# Engineering a nanobody against a DUF4189 protein

The target was a DUF4189 domain-containing protein from Cyanophyceae.

Target sequence: MLRPHWFWLLLPTVLWSLPAQAQESFGAIALGKNSSRFGYSYDWKNSSQATQRALRECGSPDCQVVLTFNNGCGAVAESANRTGVGTGKTRNLAEQAALKLCNEPGCKVTVWACNSR

Starting nanobody, numbered sequentially along the chain: QVQLVESGGGLVQPGGSLRLSCAASGSTYSVNSRGWYRQAPGKQRELVAHISYAGRTIYADSVKGRFTISRDNAKNTVYLQMNSLKPEDTAVYYCNEESRRSGGGGGGGGGVYDSWGQGTQVTVSS

All structures and outcomes described here were computed predictions, not laboratory measurements.

## Round 1: S33G

The modelled interface of S33G, a replacement in CDR1, was far better than that of the starting design. The original nanobody could not be placed reliably on the target, whereas the variant settled with G33 just grazing target S36.

So faint a contact hardly explained the gain. Removing the serine side chain may have made room for the target loop or freed the binder's backbone. The variant became the template, the design on which further replacements were made.

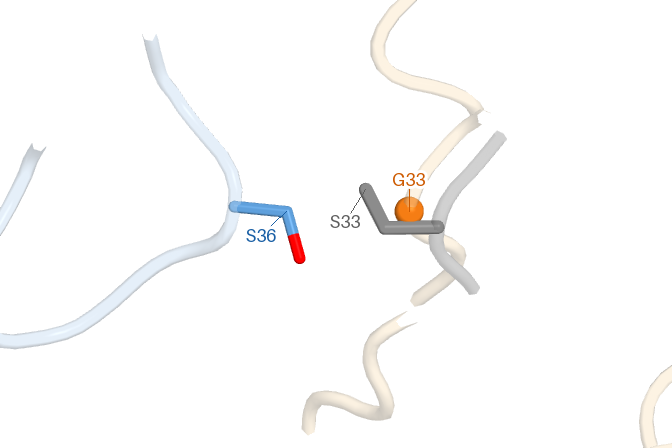
S33G beside target S36, with the old side chain in gray, the new one in orange and target residues in blue. These views use one predicted model apiece and draw its polar contacts as dashes; a bond that most other predictions lack is treated as absent in the text.

## Round 2: R100S

Prediction placed R100S, in CDR3, far below the template. R100 had rested against target F38 and Y40 and hydrogen-bonded to the backbone of target W112; with serine, no dependable binding mode emerged.

Arginine can lie along aromatic rings while donating hydrogen bonds from its tip, and serine was probably too short to do both jobs. R100 was kept.

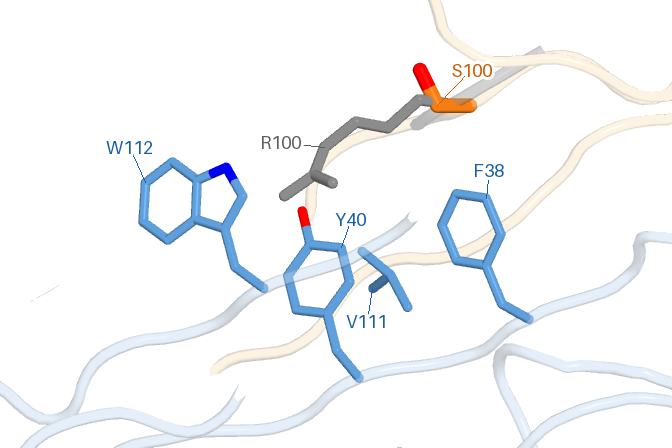
R100S with target F38, Y40, V111 and W112.

## Round 3: I58T

Predicted affinity for the I58T variant went down relative to the template. In CDR2, I58 had packed against N34 in a target loop, a residue that threonine only brushed.

Even a polar residue such as asparagine offers a surface for packing, and the larger isoleucine apparently covered it better. I58 stayed.

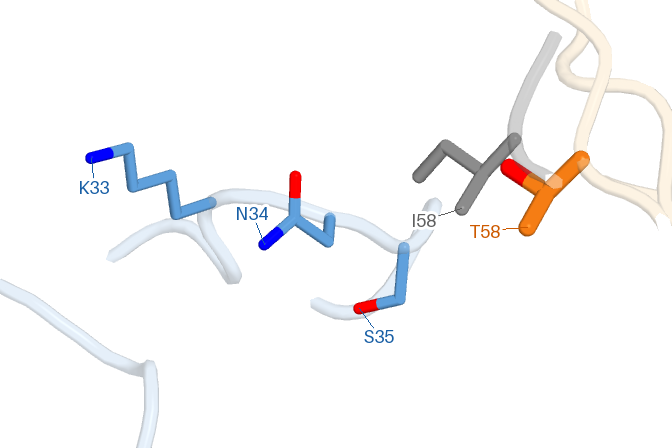
I58T with target K33, N34 and S35.

## Round 4: V31P

With V31P in place in CDR1, predicted binding was stronger than for the template. Valine and proline both lay against target T110, but new packing appeared elsewhere: binder A54 met target E78, binder I58 met target S35, and binder R100 met target W112.

Proline restricts the backbone, so it may have favored a loop shape that seated the other loops better. V31P joined S33G in the template.

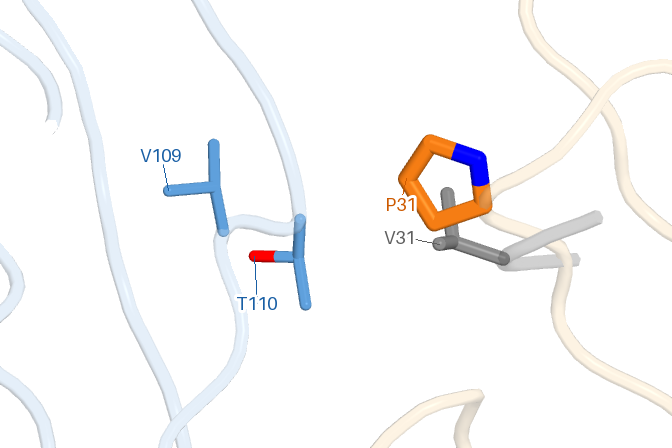
V31P with target V109 and T110.

## Round 5: S99R and S102G

Introducing S99R and S102G together in CDR3 improved predicted binding over the template. Neither serine nor arginine at position 99 kept steady contact with the target, and S102G removed a glancing contact with target Y40.

Elsewhere, binder H50 gained packing against target S35, while binder E98 and R100 gained hydrogen bonds to the backbones of target S36 and T110, respectively. In exchange, binder P31 and I58 stopped packing against target T110 and S35, and R100 lost a hydrogen bond to target Y40.

The benefit therefore seemed indirect, perhaps a reshaping of CDR3, and could not be assigned to either replacement alone. Both entered the template.

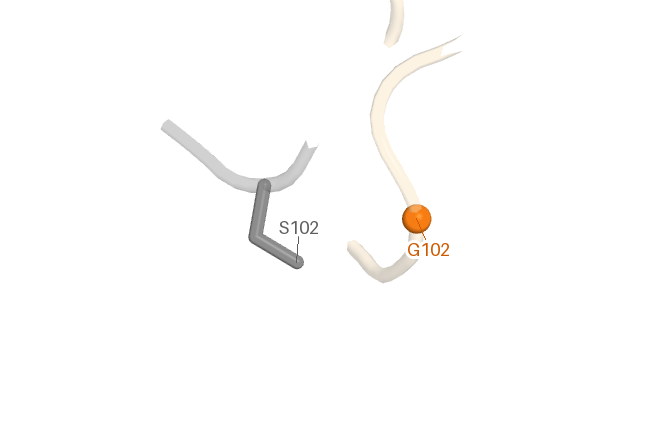
S102G, with the old binder laid onto the new pose and no target residue near enough to draw.

## Round 6: G107V

In modelled binding, the G107V variant greatly underperformed the template. G107, within the long glycine run of CDR3, had used its backbone to hydrogen-bond to target W44 and the backbone of target Y42. Valine packed against Y42 instead, and the backbone of binder G106 switched its hydrogen bond from target R53 to Y42.

Hydrophobic packing appeared to be a poor trade for the original backbone pairing. G107 was retained.

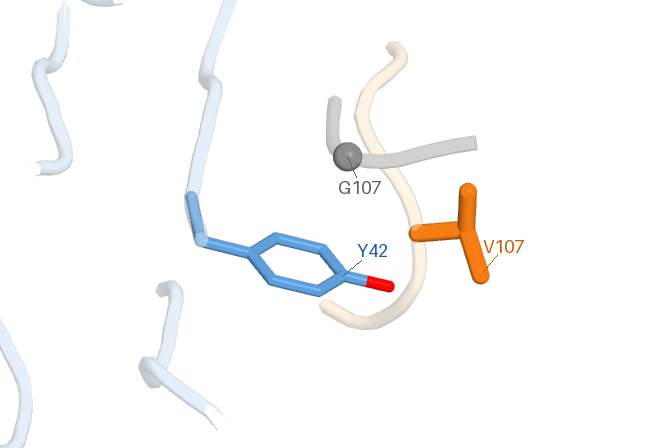
G107V with target Y42, the old binder laid onto the new pose.

## Round 7: G109A and G111L

The computed interface with G109A and G111L was far worse than the template's. These CDR3 glycines had formed backbone-to-backbone hydrogen bonds with target Y40 and F38, respectively, much as neighboring strands do in a sheet. The double variant found no convincing placement.

Added side chains may have obstructed this close approach, although the round could not separate their effects. Neither was adopted.

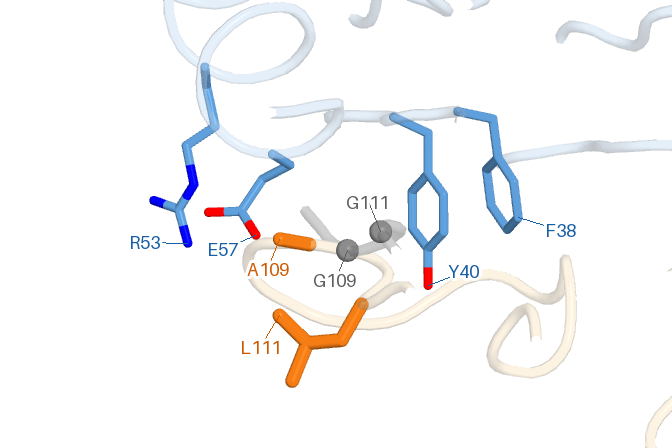
G109A and G111L with target F38, Y40, R53 and E57.

## Round 8: G107P

Modelling ranked G107P far below the template. Proline lay against target D43 and W44 in place of glycine's backbone hydrogen bonds. Binder E98 also lost its bond to target S36 and its salt bridge with target R37, and binder R100 lost its bond to target T110.

Proline has no amide hydrogen to donate, but valine has one and had also fared badly. Glycine's small size or flexibility was thus the likelier requirement, and the template was unchanged.

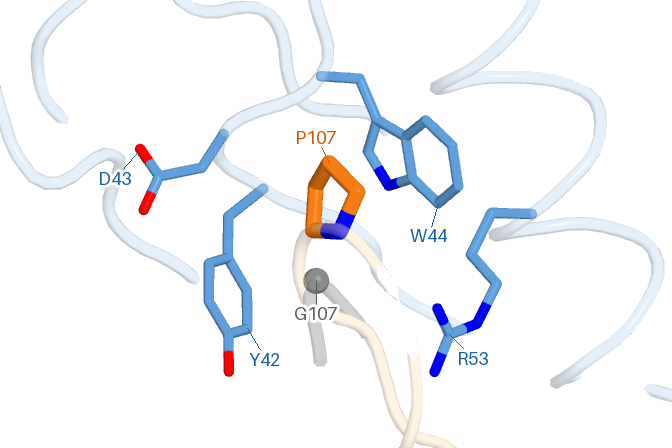
G107P with target Y42, D43, W44 and R53.

## Round 9: R56Y

Predicted affinity for the R56Y variant fell sharply from the template's. Binder R56, in CDR2, had hydrogen-bonded to the backbone of target K33. Tyrosine made no lasting contact, and the nanobody adopted a different pose.

Arginine's flexible reach toward a backbone carbonyl may have helped set the binder's orientation. It was kept.

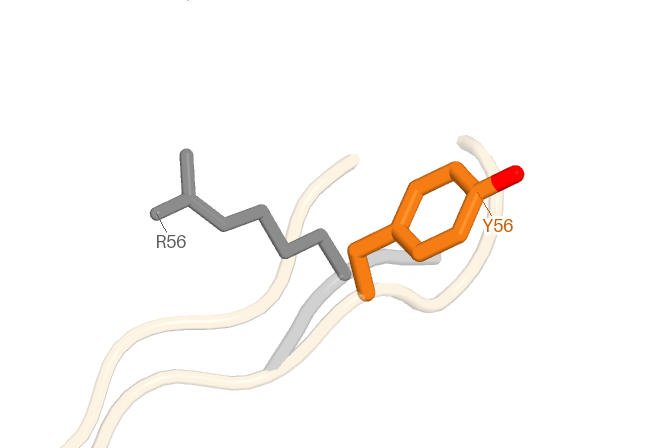
R56Y, with the old binder laid onto the new pose and no target residue near enough to draw.

## Round 10: V112L

With V112L in CDR3, binding was predicted to be much weaker than for the template. Binder V112 had nestled against target R37, but the leucine variant could not be positioned with confidence.

Both side chains are hydrophobic, so shape probably mattered: leucine is longer and branches farther from the backbone. Valine remained.

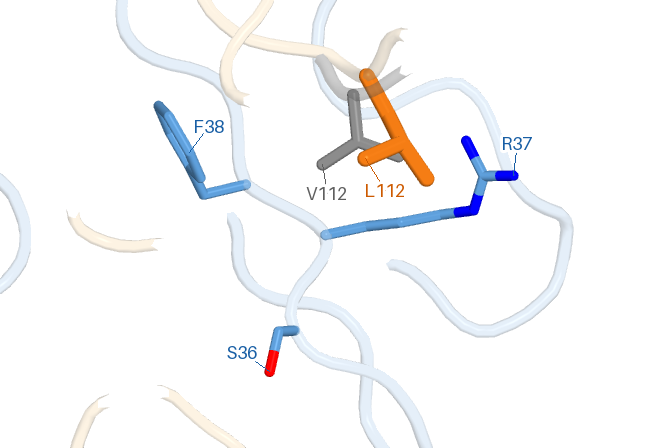
V112L with target S36, R37 and F38.

## Round 11: G109D

Introducing G109D brought a steep decline in predicted binding from the template. Where glycine had paired with the backbone of target Y40, aspartate left no reliable complex.

Repulsion from nearby target E57 may have contributed, but simply adding a side chain could have been enough. The replacement was dropped.

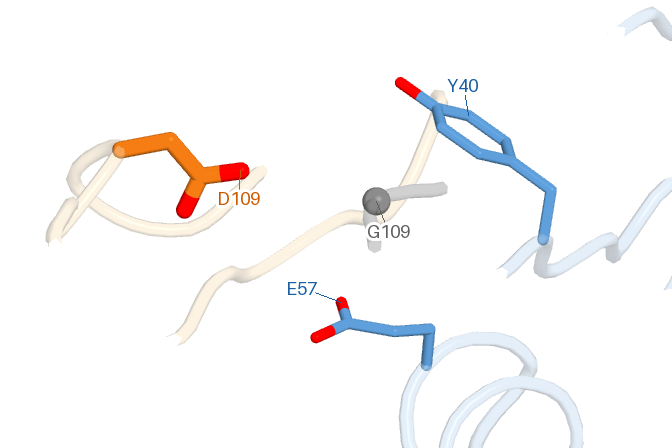
G109D with target Y40 and E57, the variant laid onto the earlier design's pose.

## Round 12: G109W

The G109W variant's computed binding fell far short of the template's. Tryptophan leaned on E57 in a target helix instead of pairing with target Y40. Binder G105 and G106 lost their hydrogen bonds to target R53, and binder G107 lost its pairing with target Y42.

Since both acidic and aromatic replacements fared badly, the position probably depended on glycine's compactness or backbone freedom. G109 stayed.

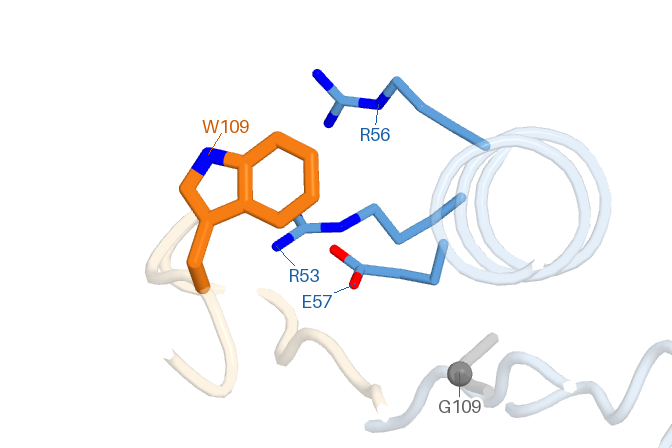
G109W with target R53, R56 and E57, the old binder laid onto the new pose.

## Round 13: G110I

The predicted interface of G110I was much poorer than the template's. In CDR3, G110 had only skimmed target F38, G39, Y40 and E57, yet isoleucine left the binding mode unresolved.

Light contact did not necessarily mean spare room. A bulky, branched residue between two paired glycines may have disturbed both, and it was not carried forward.

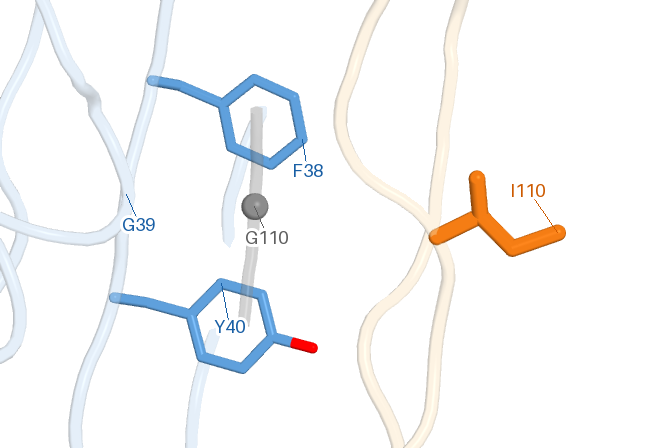
G110I with target F38, G39 and Y40, the variant laid onto the earlier design's pose.

## Round 14: G105E

Computation put G105E far beneath the template. The backbone of this CDR3 glycine had hydrogen-bonded to target R53, while the glutamate variant had no trustworthy pose.

Although glutamate can form a salt bridge with arginine, the loop conformation allowed by glycine apparently mattered more. G105 was retained.

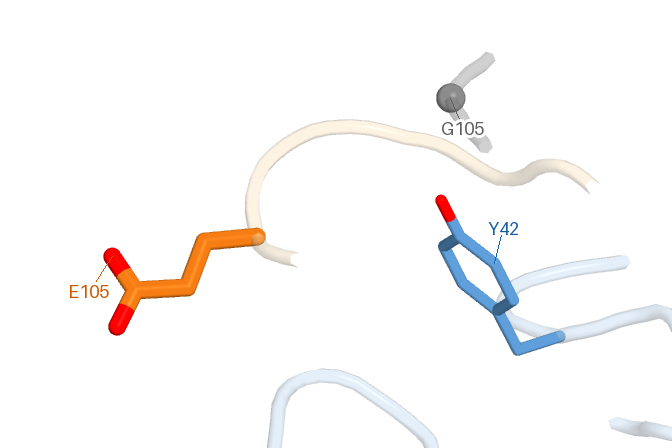
G105E with target Y42, the variant laid onto the earlier design's pose.

## Round 15: G111F

Predicted affinity for the G111F variant dropped far below the template's. Glycine's backbone pairing with target F38 disappeared, and phenylalanine found no stable partner. The pose shifted, binder H50 and E98 lost their hydrogen bonds to the backbone of target S36, and E98 lost its salt bridge with target R37.

As may have happened with leucine in round 7, bulk probably pushed CDR3 off the target strand. G111 was kept.

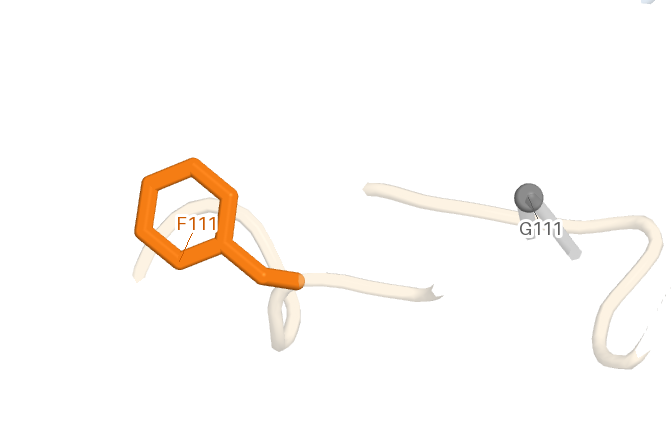
G111F, with the old binder laid onto the new pose and no target residue near enough to draw.

## The design with V31P, S33G, S99R and S102G

The best design was the template established in round 5. Its modelled interface was confident, and its predicted binding far exceeded that of the start.

Final sequence: QVQLVESGGGLVQPGGSLRLSCAASGSTYSPNGRGWYRQAPGKQRELVAHISYAGRTIYADSVKGRFTISRDNAKNTVYLQMNSLKPEDTAVYYCNEERRRGGGGGGGGGGVYDSWGQGTQVTVSS

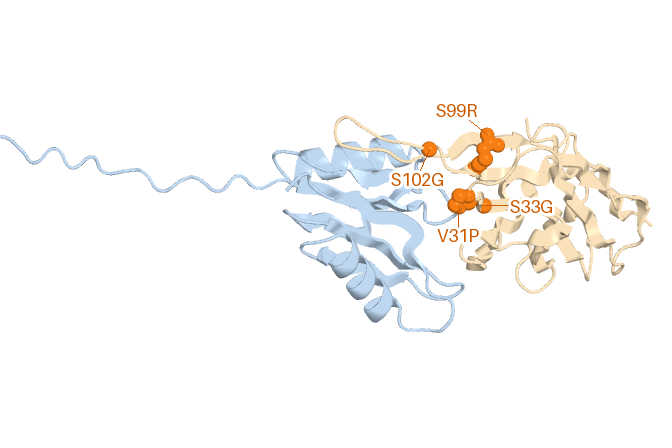
The final complex, with the target in pale blue, the binder in pale orange and side chains that differ from the start as orange spheres.

Above all, the predictions favored a binder that presented bare CDR3 backbone to this target. Binder G107, G109 and G111 paired with target Y42, Y40 and F38, while binder G105, G106 and G108 hydrogen-bonded to target R53. Every variant that added a side chain in this stretch fared far worse, although positions 106 and 108 went untested.

Around that core, the predictions favored long hydrogen-bonding arginines at binder positions 56 and 100, isoleucine for packing at 58 and compact valine at 112. Binder E98 and D114 supplied acidic partners for target R37, and binder H50, Y53 and A54 added packing, though none of these was varied. Glycine at 33, proline at 31 and the R99 and G102 pair seemed to help through loop shape. The changes to avoid were those that crowded the glycine run or altered the reach and shape of the anchoring side chains around it.